# Editing a minibinder against a DUF1416 protein

The starting design is a helical minibinder of 77 residues, set against a DUF1416 domain-containing protein from Streptosporangiales.

Starting design: NESEEARIRRRKQMVLNEIMNKIVDDYKITDEETIKKMDEILEGEIGELVAKLIAKGEITEEKIEEIYELVVEKLKQ

Target, possibly one domain of the full protein: MIQGVVTGAGTAYARLLDHSGEFTGEVVVSEDGVFRFFAAPGDWTVRIIAGGGVTRDVQVEAKLGEVAQLAVAV

Every structure and binding effect here is computed, not measured.

On the binder's first helix, Q13 lies against target T24, F38 and W44 and hydrogen-bonds to the backbone of F38 and A40. Binder N17 also bonds to that F38 backbone, while binder L16, M20, L42 and E43 gather around the same residue. From the second helix, I35 and D39 meet target M1.

Each mutant is compared with the parent sequence, the best design so far.

## 1. Q13Y and E32K

What happens with tyrosine at 13 and a reversed charge on the second helix?

Result: The mutant is predicted to bind much more weakly. Y13 keeps glutamine's target neighbours but loses both backbone hydrogen bonds, a possible cause. Position 32 makes no lasting contact either way.

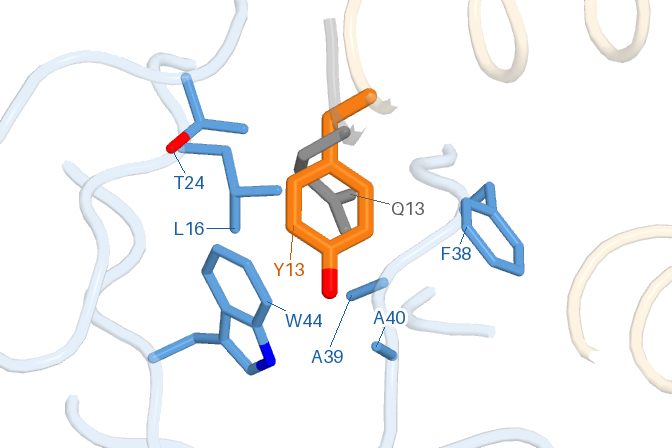
Q13Y near target T24, F38 and W44, with the old side chain gray, the new one orange and target residues blue. Throughout, dashed lines are the polar contacts of just the one model drawn; the description keeps to bonds found in a majority of the models.

## 2. L16K and E43Q

Suppose two neighbours of target F38 change, one gaining a charge and one losing it?

Result: This is a far poorer predicted binder, with no reliable placement on the target. Lysine may suit the aromatic ring less than leucine does, but the two edits are not separated.

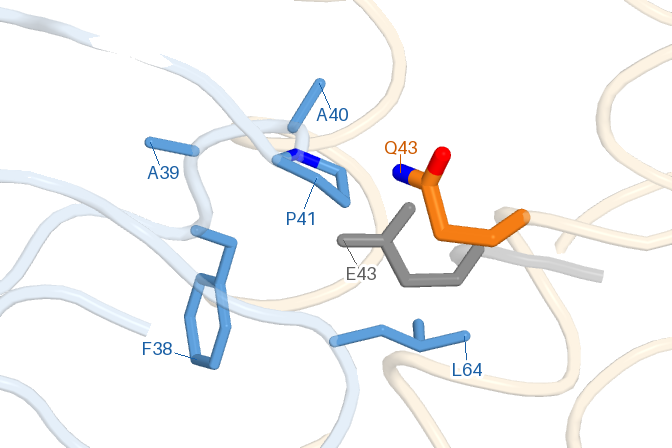
E43Q beside target F38 and L64.

## 3. Q13R and I35M

How does a longer side chain on each helix fare?

Result: A much weaker binder is expected, and its position is uncertain. Arginine might disturb Q13's hydrogen bonds, or methionine the fit of I35 against target M1 and R36.

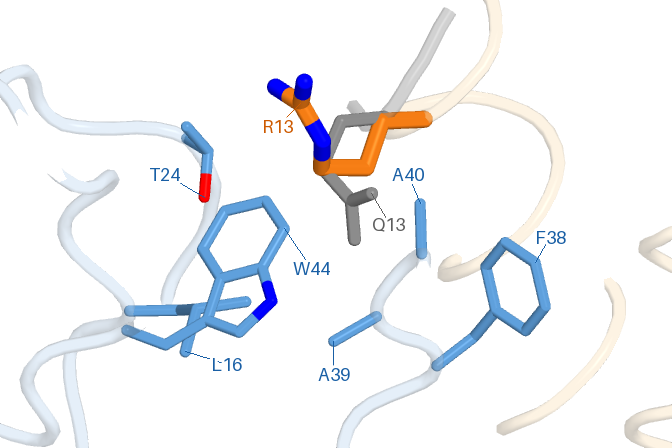
Q13R near target T24, F38 and W44.

## 4. R10Y and Q13Y

What about two tyrosines, a helical turn apart?

Result: Predicted binding is far weaker. The edits replace an arginine beside acidic target E22 and the hydrogen-bonding glutamine, but the model is too uncertain to place either ring.

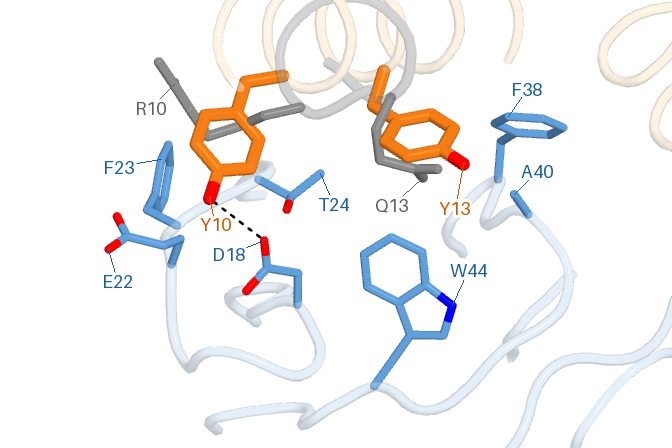
R10Y and Q13Y with target E22, T24 and W44.

## 5. Q13Y

And tyrosine at 13 alone?

Result: It is a much poorer predicted binder. Y13 adds packing against target A39 and A40 but forfeits both backbone hydrogen bonds, and binder M14 leaves target T24. In this setting, the extra packing apparently cannot repay those losses.

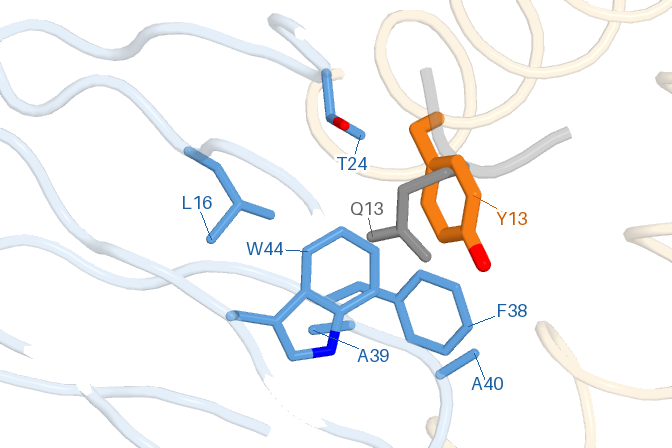
Q13Y among target T24, A39, A40 and W44.

## 6. Q13Y and L42M

What if that tyrosine comes with methionine at 42, on the second helix?

Result: The mutant is predicted to bind more tightly and becomes the parent sequence. M42 touches target F38 as leucine did, but the binder shifts. Y13 now meets target L16, T24, A39 and W44 and hydrogen-bonds to the A40 backbone. Binder R9 gains a salt bridge to target D18, while binder L16 leaves target F38.

Only L42M distinguishes this mutant from the previous one. Flexible, unbranched methionine may let the binder settle where the ring fits.

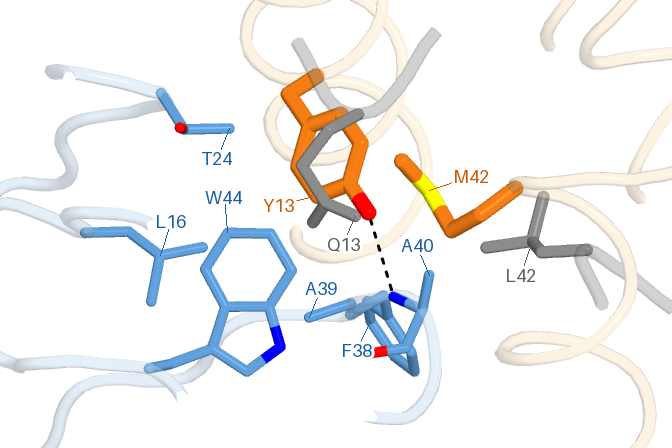
Q13Y and L42M with target L16, F38, A40 and W44.

## 7. D26E and K28E

What do glutamates do at 26, in the first helix, and 28, in the following loop?

Result: The pair is expected to make a much weaker binder. Neither position holds a target contact before or after, so contacts offer no explanation.

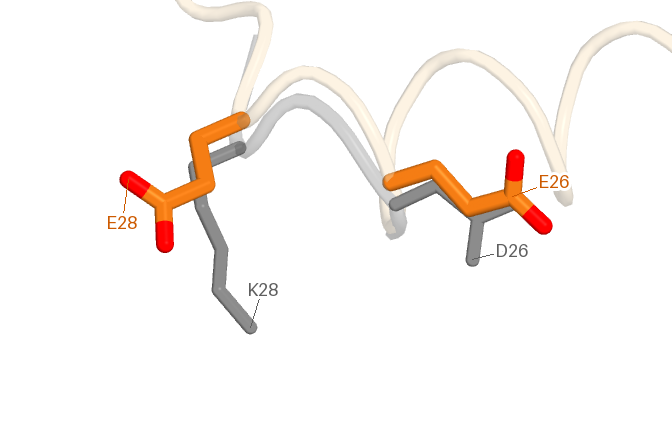
D26E and K28E, with no target residue close enough to draw.

## 8. I35L

Does it matter where the side chain at 35 branches?

Result: Leucine gives a far poorer predicted binder. It keeps target M1 but trades V67 for R36. Binder Y13 and N21 lose their hydrogen bonds to the target backbone, suggesting that a small change of shape spreads across the interface.

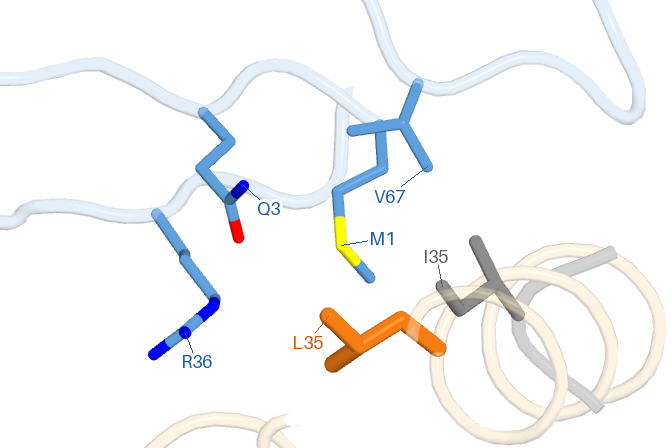
I35L near target M1, R36 and V67.

## 9. N1S and K28E

How about serine at the binder's first position, with glutamate in the loop?

Result: The mutant is predicted to bind far more weakly and cannot be placed reliably. Neither original residue has a lasting target contact to account for this.

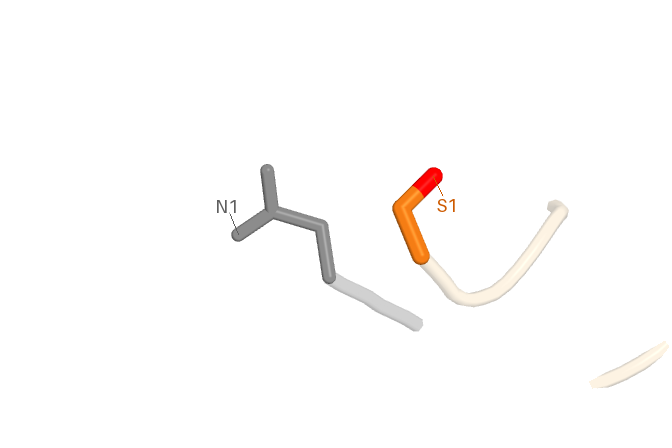
N1S, with no target residue within drawing range.

## 10. Y13L

What follows when leucine replaces the ring at 13?

Result: Much weaker binding is predicted. L13 reaches only target T24, losing L16, A39, W44 and the bond to A40. Hydrophobic character alone seems insufficient here.

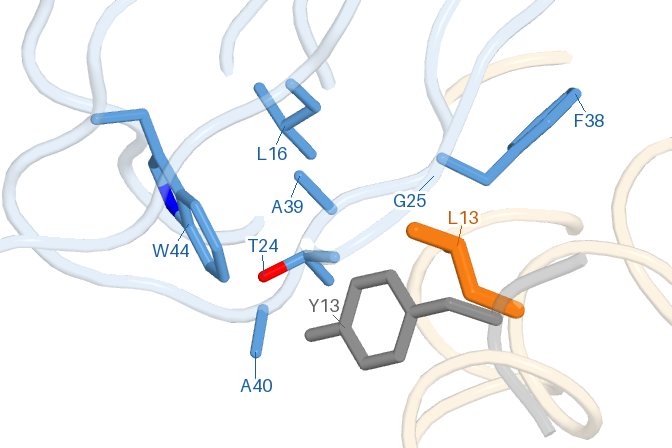
Y13L facing target L16, T24, A39 and W44.

## 11. E18K and E32K

Suppose a glutamate on each helix becomes lysine?

Result: This is expected to be a far weaker binder. Position 18 still has no stable contact and 32 still only grazes target G65, leaving the drop unexplained.

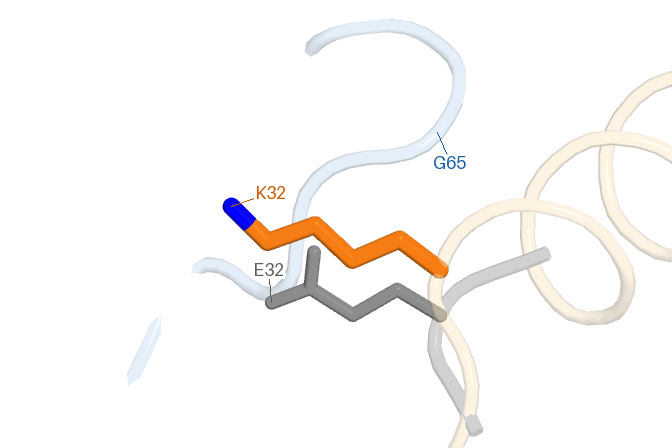
E32K beside target G65.

## 12. I35L and M38F

How does leucine at 35 fare with phenylalanine one turn along?

Result: The mutant is a much poorer predicted binder. The new ring meets target F38, as methionine did. L35 again trades target V67 for R36, and binder Y13 again leaves target L16, so I35L may be enough to explain the loss.

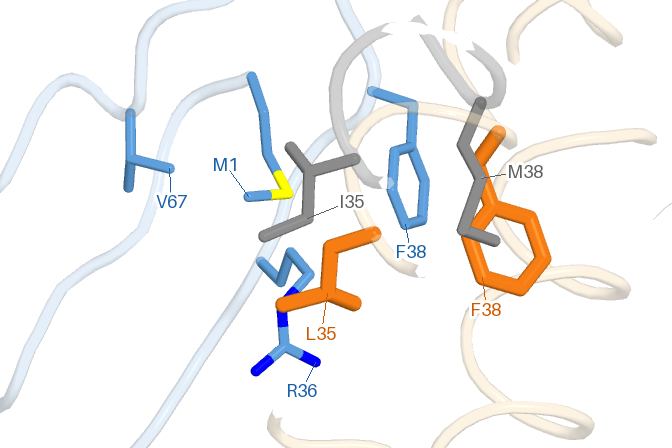
I35L and M38F with target M1, R36, F38 and V67.

## 13. D25E and D39E

What if two aspartates each grow by one carbon?

Result: Predicted binding weakens greatly, with no dependable arrangement of the complex. Binder D25 only brushes target R36, whereas D39 hydrogen-bonds to the backbone of target M1 and G65. Such bonds need precise reach, making D39E the likelier cause, though it is not tested alone.

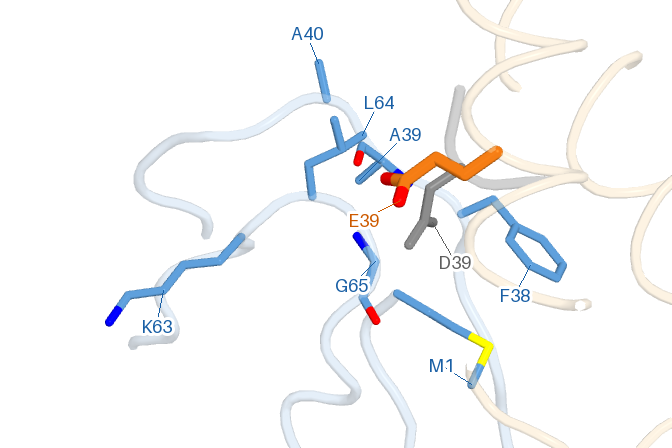
D39E overlaid on the earlier design's pose, near target M1, L64 and G65.

## 14. V24I and I35V

What comes of swapping valine and isoleucine between the helices?

Result: A far weaker binder is expected, its placement unresolved. In the parent sequence, V24 rests against target R36 and F38, and I35 against target M1 and V67. Crowding at the first site or a gap at the second could be responsible.

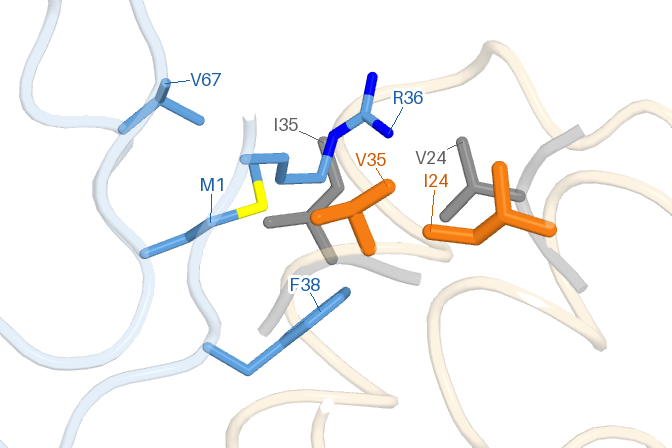
V24I and I35V near target M1, R36, F38 and V67.

## 15. N1S and E32K

How do the terminal serine and lysine at 32 behave together?

Result: This is a better predicted binder, and both edits are carried forward. Contacts do not show why: S1 makes no lasting contact, and K32 just skims target G65. In hindsight, suspicion for mutants 9 and 11 falls on K28E and E18K.

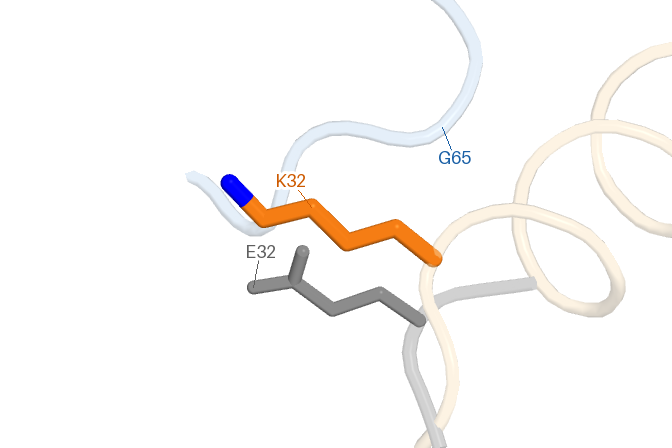
E32K next to target G65.

## 16. I59L

What does exchanging isoleucine for leucine do in a binder loop?

Result: The mutant is predicted to bind much more weakly. Neither residue steadily touches the target, so the interface gives no reason.

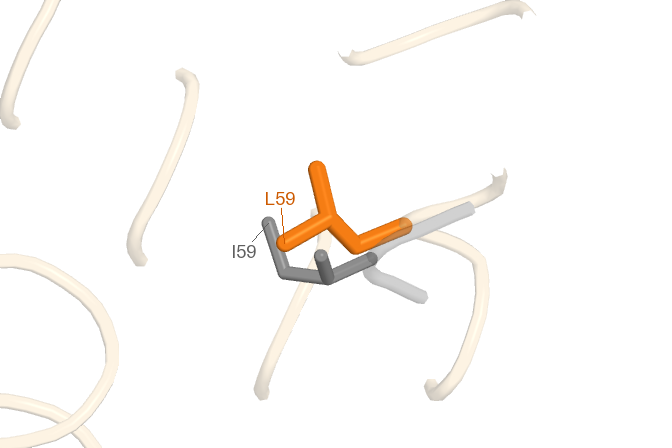
I59L, with no target residue near enough to show.

## 17. R10L

What happens when position 10 becomes uncharged and hydrophobic?

Result: It yields a poorer predicted binder. L10 keeps target F23 and T24, but binder R9 loses its salt bridge to target D18, and Y13's backbone bond moves from target A40 to F38. Arginine may help keep its neighbours aligned.

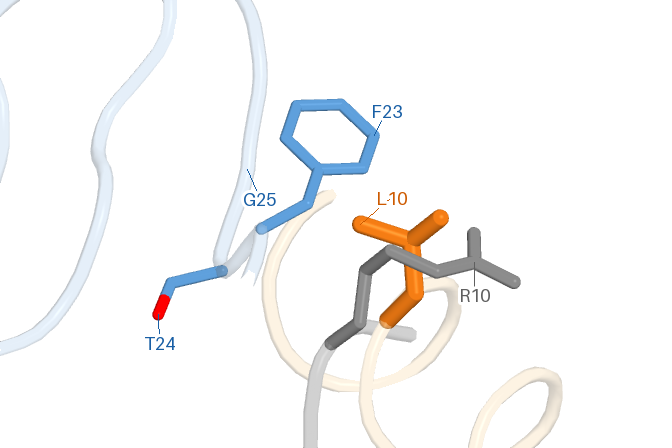
R10L beside target F23, T24 and G25.

## 18. D26E

And glutamate at 26 on its own?

Result: The mutant is expected to be a stronger binder, and the edit is kept. E26 has no stable target contact, but binder D25 gains a salt bridge to target R36 and binder D39 reaches target L64, suggesting an indirect benefit. This points to K28E in mutant 7, although the parent sequence differs.

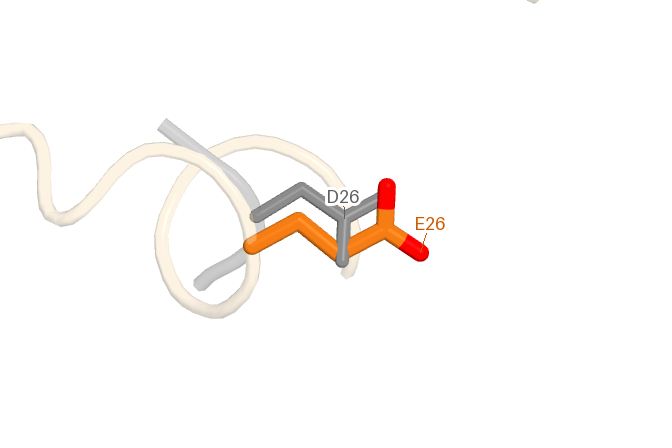
D26E, with no target residue close enough to appear.

## What this target wants

The best design overall is mutant 18, a far better predicted binder than the start. It carries N1S, Q13Y, D26E, E32K and L42M, and its interface is modelled with confidence.

Final design: SESEEARIRRRKYMVLNEIMNKIVDEYKITDKETIKKMDEIMEGEIGELVAKLIAKGEITEEKIEEIYELVVEKLKQ

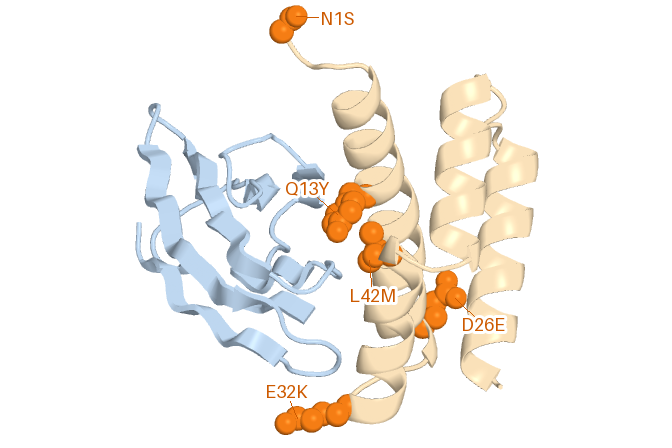
The final complex, with the target pale blue, the binder pale orange and side chains changed from the start as orange spheres.

The predictions favor a design that surrounds target F38 with nonpolar side chains, here binder M20, V24, M38 and M42. They favor isoleucine at 35 against target M1, and tyrosine at 13 against target L16, T24, A39 and W44, provided methionine occupies 42.

Polar contacts frame this packing. Binder N17, N21 and D39 hydrogen-bond to the target backbone, while binder R9 and D25 form salt bridges with target D18 and R36, respectively.

The predictions argue against leucine at binder positions 10, 13, 35 and 59. More tentatively, because these edits come only in pairs, they discourage lengthening D39, placing lysine at 16, and reversing the charge at 18 or 28.